Side-chain changes in a minibinder against a Pseudomonas DUF3077 protein

The starting design was a 64-residue minibinder that laid two helices against a largely helical surface of its target, a DUF3077 domain-containing protein from Pseudomonas. All structures and outcomes described here were computed predictions, and none was tested by experiment.

Target sequence: MFTTAFTTFIEEQINLAEQKLHNGKSARLDDVAFGKLGFYLALRRVLEGTSTPEDLGLIEAVNDTLQALKLLDNDETFLAGIKQ

Starting binder sequence: SPEIEALETKIKHAQADIRIDEDLLAMQEDPDSARSRVIRRQLRSAQRILRRLEREYERAVARA

Here is the predicted structure of the unmutated complex.
Amino acid sequence: MFTTAFTTFIEEQINLAEQKLHNGKSARLDDVAFGKLGFYLALRRVLEGTSTPEDLGLIEAVNDTLQALKLLDNDETFLAGIKQ
Amino acid sequence: SPEIEALETKIKHAQADIRIDEDLLAMQEDPDSARSRVIRRQLRSAQRILRRLEREYERAVARA
């Protein structure tokens, strides 16, 4: 299972994105906040085991990108730390 | 029980997902925009997740 610090980080990002959307200062800021909100909600669902196939696809794309960038070894996954 | 507590948390989050999507959809100026279509798809998915979790919760309570 992920650490309490990581779980807290996810919740904070969700709250921050929601606040930005309610503030509504510009369409561009709304688009960025909307994208971040969708991502962190999807990540929370993956962490909880309630994900949709679309959520998994998003997180797998991030994982593949990190491996291609050599930020993860080919035998490491972003999701390996989620189990437990 | 830990199983029931975990399901309660997942249900709370699924309910929050639904309310978030409902709020976002209500804020949209164009109901036929690409963003509106994404939000509606997400809302339908969140509703399905909630219904599944509610059934799992009821089964878990019945076993307790």
């Amino acid at each position: 299972m992920f650490t309490t610090a990581f779980t807290t980080f996810i919740e904070e990002q969700i709250n921050l994105a929601e606040q930005k959307l309610h503030n509504g200062k510009s369409a561009r800021l709304d688009d960025v906040a909307f994208g971040k909100l969708g991502f962190y909600l999807a990540l929370r669902r993956v962490l909880e085991g309630t994900s949709t196939p679309e959520d998994l696809g998003l997180i797998e794309a991030v994982n593949d990108t990190l491996q291609a960038l050599k930020l993860l070894d080919n035998d490491e996954t972003f999701l390996a730390g989620i189990k437990q | 029980s830990p199983e029931i507590e975990a399901l309660e948390t997942k249900i709370k989050h699924a309910q929050a997902d639904i309310r978030i999507d409902e709020d976002l959809l209500a804020m949209q100026e164009d109901p036929d925009s690409a963003r509106s279509r994404v939000i509606r798809r997400q809302l339908r998915s969140a509703q399905r997740i909630l219904r599944r979790l509610e059934r799992e919760y009821e089964r878990a309570v019945a076993r307790a």

Along the binder's first helix, Lys10, His13 and Asp17 met a polar patch formed by target Arg44, Arg45, Glu48 and Thr50. Further on, Ile20 rested against target Glu18 and Leu41, and Leu24 against target Leu21 and Phe34. From the second helix, Arg35 paired with target Asp31 and joined Ile39 against target Phe34, while Leu53 touched target Thr50. Each round made a mutation in the working design, meaning the best one found up to that point.

In the first round, Leu24Phe was likely a setback. The aromatic ring kept the leucine's contacts with target Leu21 and Phe34 and also reached Leu37, and binder Ile49 met target Thr50. However, binder Asp17 lost its salt bridge to target Arg44, and binder Ile39 left target Phe34. The added bulk may have shifted the binder at the expense of these interactions.

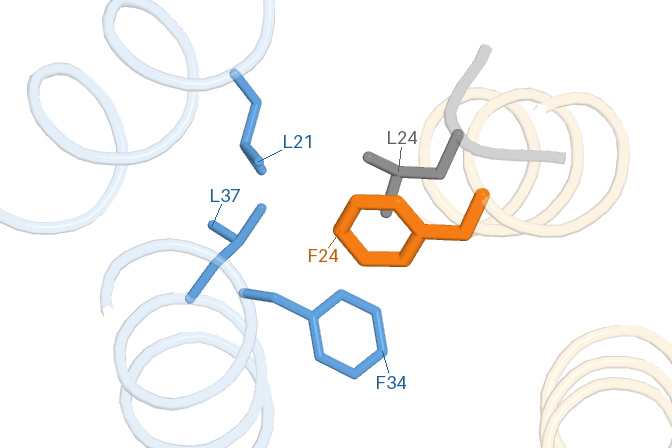
Leu24Phe beside target Leu21, Phe34 and Leu37, with the old side chain in gray, the new one in orange and target residues in blue. Only one of the repeated predictions is pictured each time, with dashes for its possible hydrogen bonds; some don't hold up in repeat predictions, and the text doesn't count them.

For Leu53Glu, the model indicated severely impaired binding. The leucine on the second helix had rested against target Thr50, and with glutamate there the binder could not be placed reliably. A carboxylate is costly to withdraw from water and probably made a poor substitute in this nonpolar contact.

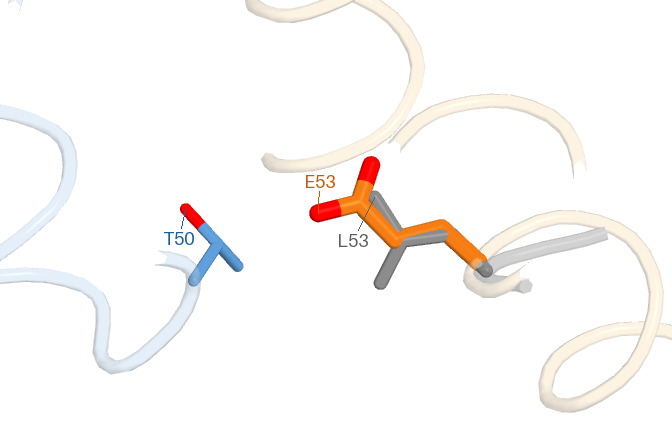
Leu53Glu shown with target Thr50.

When Asp17Val was made, predicted binding fell sharply. The aspartate had formed salt bridges from the first helix to target Arg44 and Arg45, whereas the variant had no dependable docking position. Valine cannot balance the arginines' charge and is not especially suited to helices, either of which could have contributed.

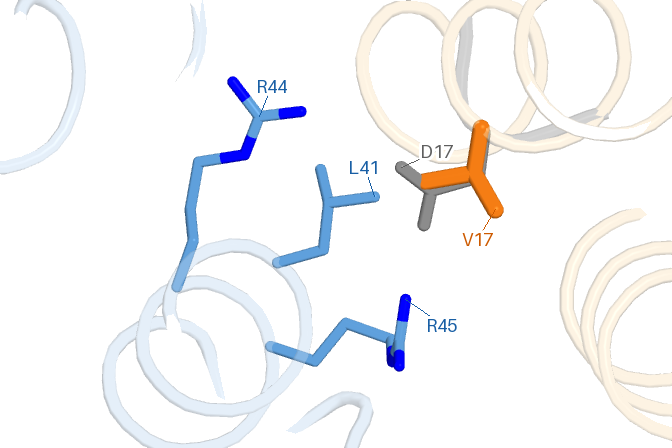
Asp17Val laid onto the earlier design's pose, with target Leu41, Arg44 and Arg45.

Ala64Ser was likely neutral. Neither alanine nor serine made lasting contact with the target from this loop position at the binder's C terminus, so the added hydroxyl apparently had nothing to engage. The alanine was retained.

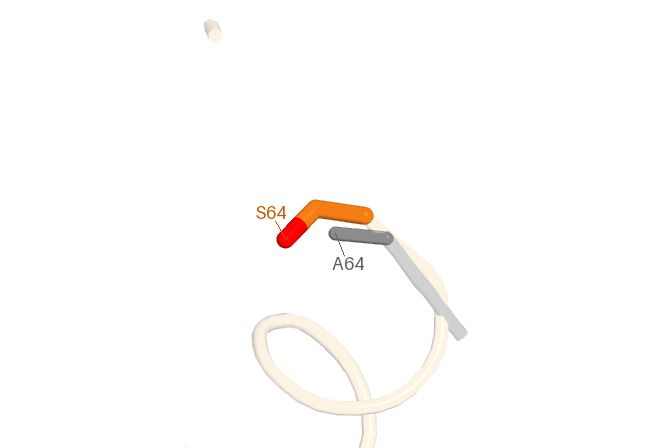
Ala64Ser, with no target residue near enough to be drawn.

The model's result for Arg52Asn was essentially unaltered binding. The arginine, on the second helix, had only grazed target Thr50, and the shorter asparagine made no persistent contact. Unlike its neighbour Leu53, this residue seemed to contribute little, and the mutation was not kept.

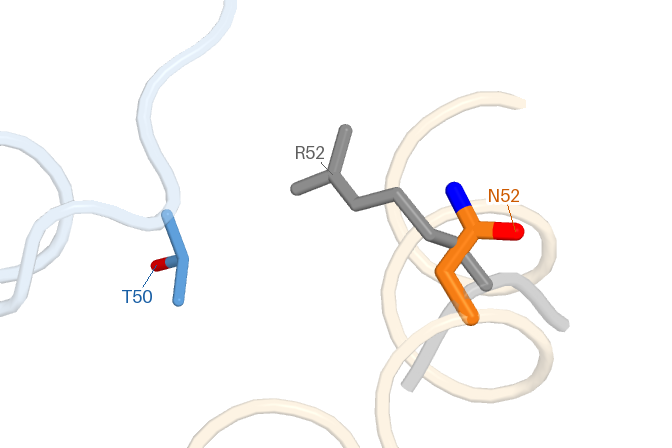
Arg52Asn shown with target Thr50.

With Lys10Asn, predicted binding went down. The lysine had lain against target Glu48 and Thr50 and donated a hydrogen bond to the Glu48 backbone. The variant's placement was uncertain, but asparagine was plausibly too short to do the same, and it lacked a positive charge to complement the glutamate.

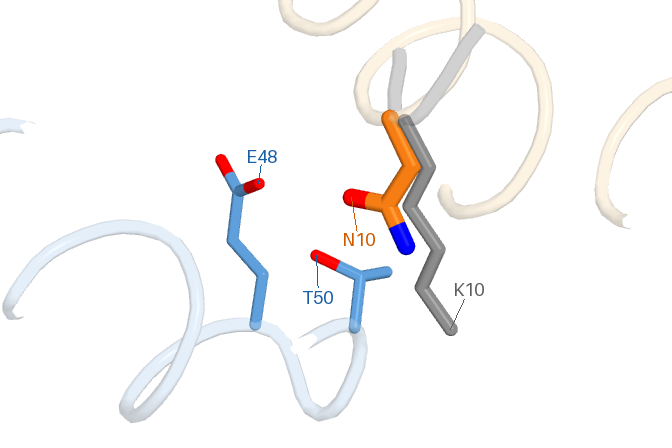
Lys10Asn beside target Glu48 and Thr50.

Lys10Ile was also a likely step backward, again without a trustworthy bound arrangement. Isoleucine offered a nonpolar surface but no side-chain donor for the backbone of target Glu48. Taken together, the polar and nonpolar replacements suggested that the site favored lysine's combination of reach and a charged tip.

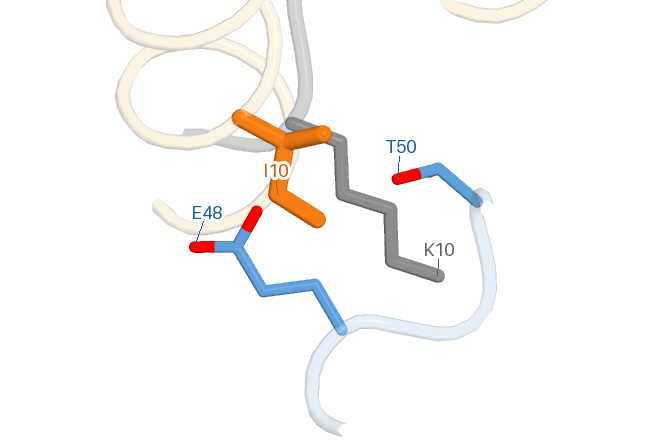
Lys10Ile beside target Glu48 and Thr50.

For Ala16Gln, the model reported greatly improved binding. The alanine on the first helix had made no sustained contact, whereas glutamine reached target Arg44 and formed a hydrogen bond. Its amide oxygen is a natural acceptor for arginine, and the gain probably came from recruiting an idle position beside the existing polar contacts. This variant became the working design.

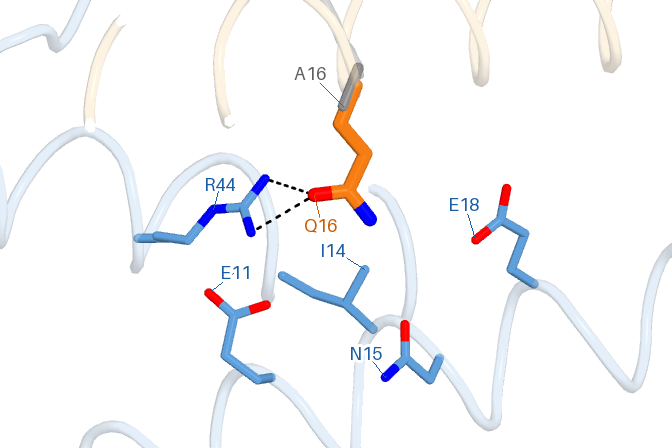
Ala16Gln among target Glu11, Ile14, Asn15, Glu18 and Arg44.

When His13Glu was introduced into that design, predicted binding dropped steeply. The histidine, a turn from Gln16, had lain against target Arg44 and Glu48 and hydrogen-bonded to both of them and to Glu11. No reliable complex emerged for the variant. Glutamate presumably removed a hydrogen-bond donor while placing negative charge between acidic target residues.

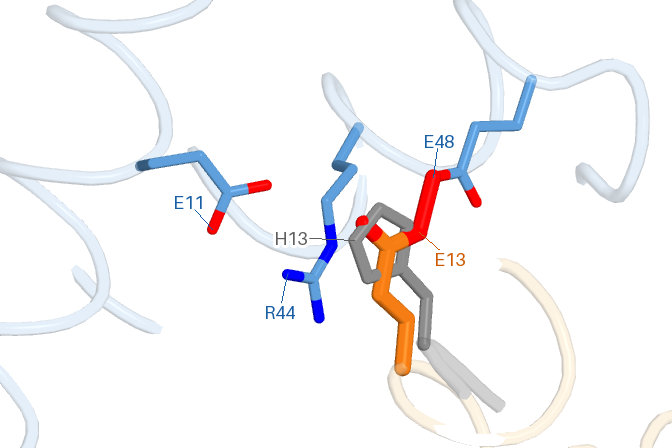
His13Glu with target Glu11, Arg44 and Glu48.

Ile20Met was likely a major setback. Methionine touched the same target residues as isoleucine had in the working design, namely Glu18, Leu37 and Leu41. Elsewhere, binder Met27 gained contact with target His22 and binder Val38 with target Phe34, while binder Leu24 exchanged target Phe34 for Leu21. The hydrogen bond from Gln16 to target Arg44 disappeared, a loss that may have outweighed the new packing.

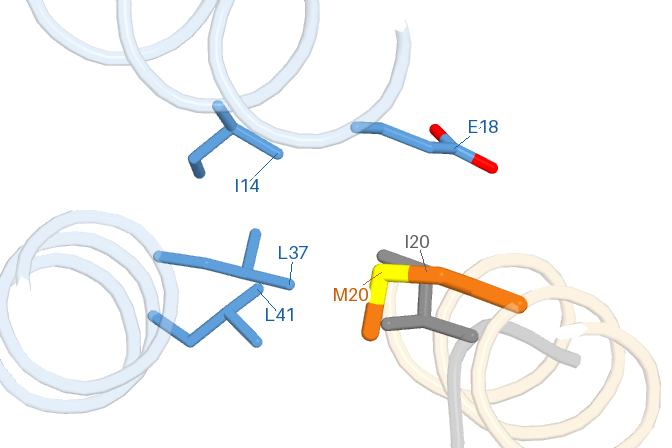
Ile20Met with target Ile14, Glu18, Leu37 and Leu41.

Modelled binding for Asp23Ser was about the same as before. The aspartate on the first helix had touched target His22 while sitting near the similarly charged target Glu18. Serine engaged neither, and binder Leu24 picked up target Leu21. Relief of repulsion may have offset the lost contact, or the position may simply have mattered little. The aspartate stayed.

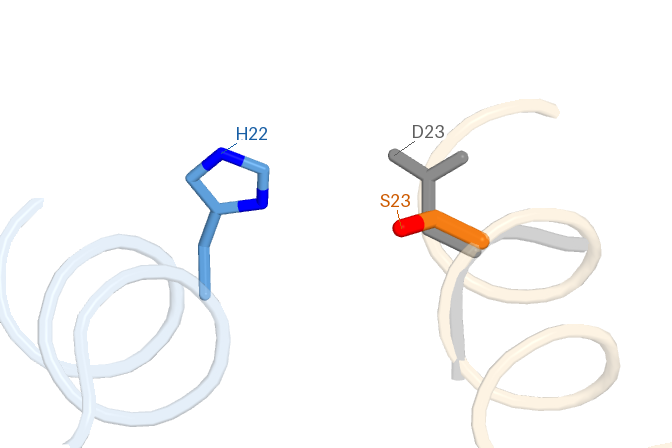
Asp23Ser beside target His22.

When Arg41Lys was made, predicted binding held steady. Both side chains formed a salt bridge from the second helix to target Glu54, suggesting that either positive group would serve. An added contact between binder Met27 and target His22 brought no evident benefit, and the working design kept its arginine.

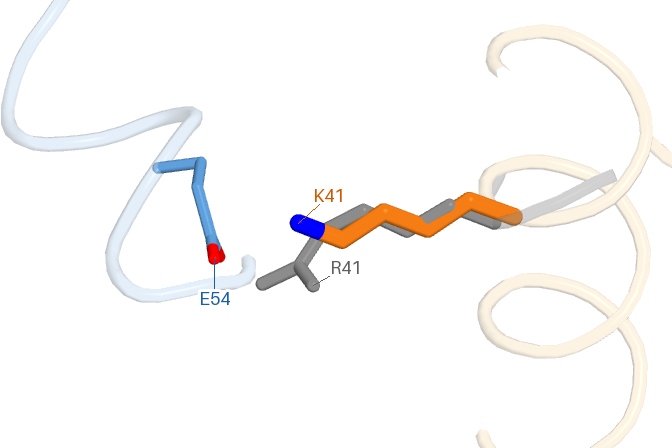
Arg41Lys beside target Glu54.

Asp17Glu was likely an improvement. Where aspartate had bridged target Arg44 and Arg45, glutamate paired with Arg45 alone and lay against both that residue and target Leu41. Binder Ile20 gave up Leu41, while binder Leu24, Met27 and Val38 gained contacts with target Leu21, His22 and Phe34, respectively. The extra methylene appeared to add packing while preserving the negative charge. The mutation joined Ala16Gln in the working design.

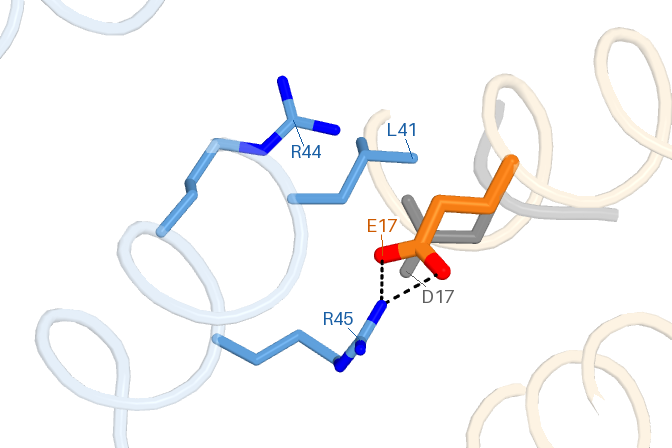
Asp17Glu with target Leu41, Arg44 and Arg45.

For Glu17Lys, the model returned much weaker binding. The glutamate's salt bridge to target Arg45 was no longer possible, and the binder's position became uncertain. Lysine would have brought a positive charge toward target Arg44 and Arg45. Considered with the valine result, this implied that length helped at position 17 only when the side chain was acidic.

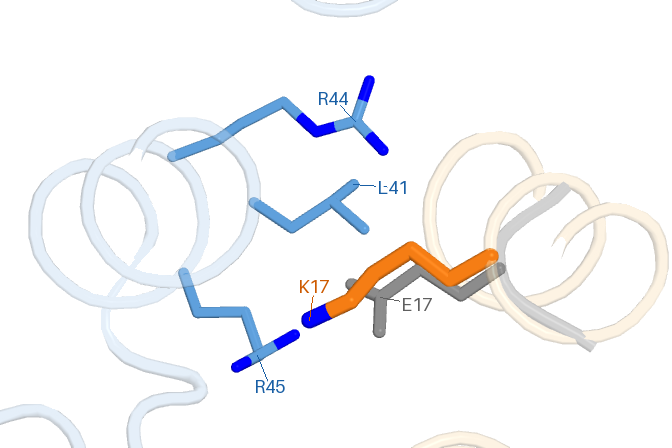
Glu17Lys laid onto the earlier design's pose, with target Leu41, Arg44 and Arg45.

With His13Thr, predicted binding declined greatly. Threonine still lay against target Arg44 and Glu48 and hydrogen-bonded to Glu48, but it lacked the histidine's bond to target Glu11. Packing was also lost between binder Lys10 and target Glu48, and between binder Glu17 and target Arg45. Since glutamate had fared badly here too, histidine seemed to supply both the span and the hydrogen-bonding ability to link the target's acidic groups.

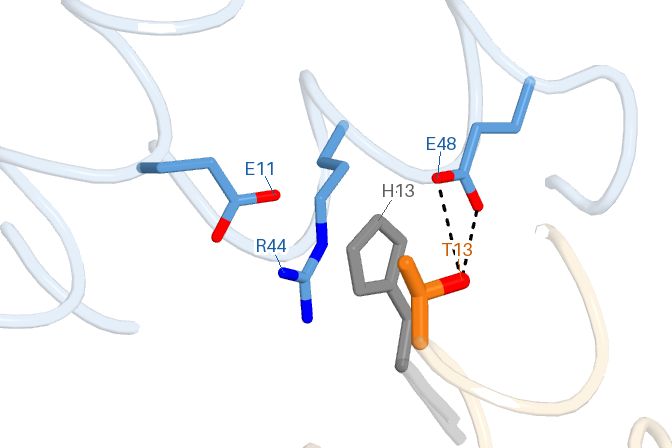
His13Thr with target Glu11, Arg44 and Glu48.

Arg35Gly was likely detrimental. In the working design, the arginine had formed a salt bridge with target Asp31 and rested against target Leu29 and Phe34. Glycine, having no side chain, preserved none of this, and its flexibility may also have loosened the second helix.

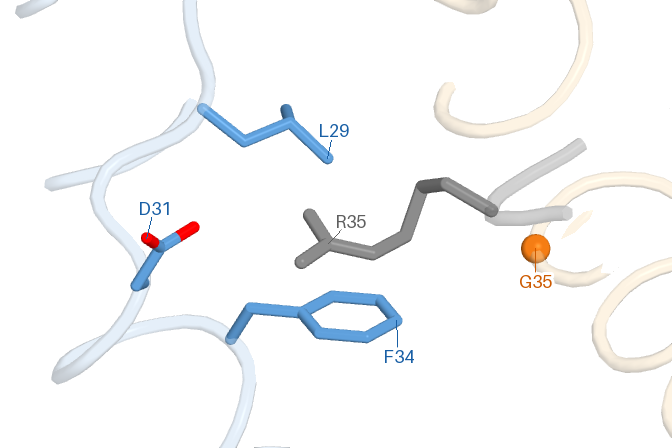
Arg35Gly with target Leu29, Asp31 and Phe34.

The model indicated impaired binding for Arg35Val as well. Valine only brushed target Leu29 and could not pair with Asp31. Binder Met27 and Val38 lost their respective contacts with target His22 and Phe34, although binder His13 gained a hydrogen bond to target Arg44. Both replacements at position 35 pointed to a preference for a long, positively charged side chain.

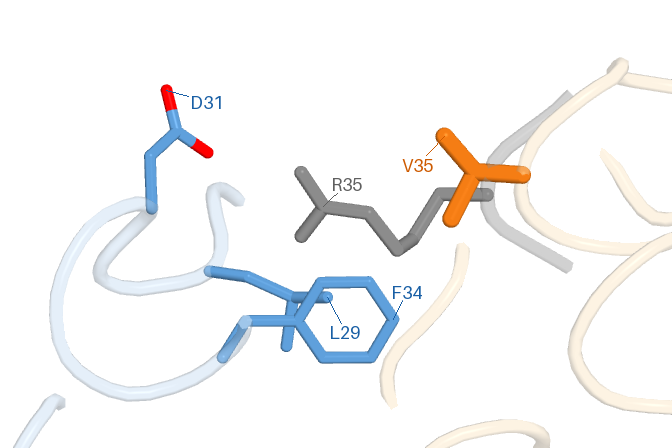
Arg35Val with target Leu29, Asp31 and Phe34.

When Leu24Arg was made, predicted binding fell markedly. Leucine had by then touched only target Leu21, while arginine also reached Phe34 and Leu37, and binder Ile49 met target Thr50. In exchange, binder Lys10, Glu17 and Val38 lost their packing against target Thr50, Leu41 and Phe34, respectively. As with phenylalanine, a larger residue seemed to gain local contact while disturbing the wider interface, here with the probable added cost of a charge in a hydrophobic patch.

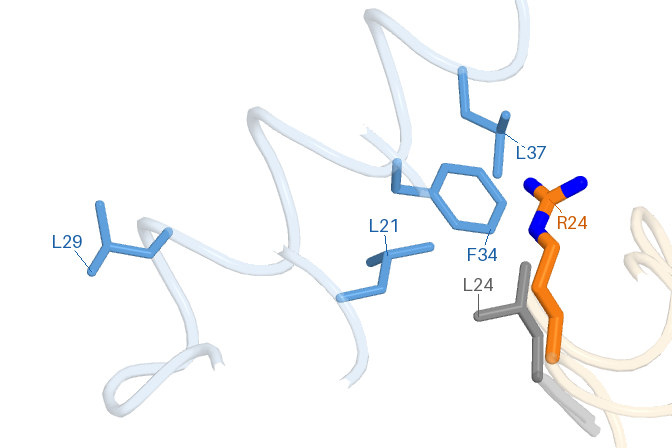
Leu24Arg with target Leu21, Leu29, Phe34 and Leu37.

The best design overall carried Ala16Gln and Asp17Glu. It was predicted to bind far better than the starting design, and its interface was modelled with confidence.

Final binder sequence: SPEIEALETKIKHAQQEIRIDEDLLAMQEDPDSARSRVIRRQLRSAQRILRRLEREYERAVARA

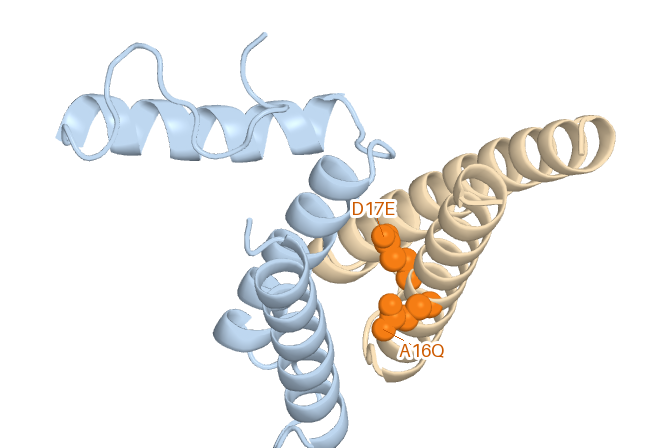
The final complex, with the target in pale blue, the binder in pale orange and the side chains changed by Ala16Gln and Asp17Glu as orange spheres.

The predictions favored a binder whose first helix closely complemented the charged patch around target Arg44, Arg45 and Glu48. That meant lysine at position 10 to reach the backbone of target Glu48, histidine at 13 to link target Glu11 and Glu48, and glutamine at 16 to hydrogen-bond with target Arg44. Position 17 called for an acid, preferably glutamate, against target Arg45. Around these, the preferred residues were moderately sized and aliphatic, with isoleucine at 20, leucine at 24 against target Leu21, and leucine at 53 against target Thr50. Arginine at 35 suited target Asp31 and the nearby Leu29 and Phe34, while either arginine or lysine at 41 served for target Glu54.

Binder positions 23, 52 and 64 tolerated the substitutions tried. The predictions argued against removing or reversing the charge at 17, replacing the histidine at 13, shortening the basic residues at 10 and 35, putting methionine at 20, adding bulk at 24, and introducing charge at 24 or 53. Extra packing was generally not favored when it came at the expense of the first helix's hold on the charged patch.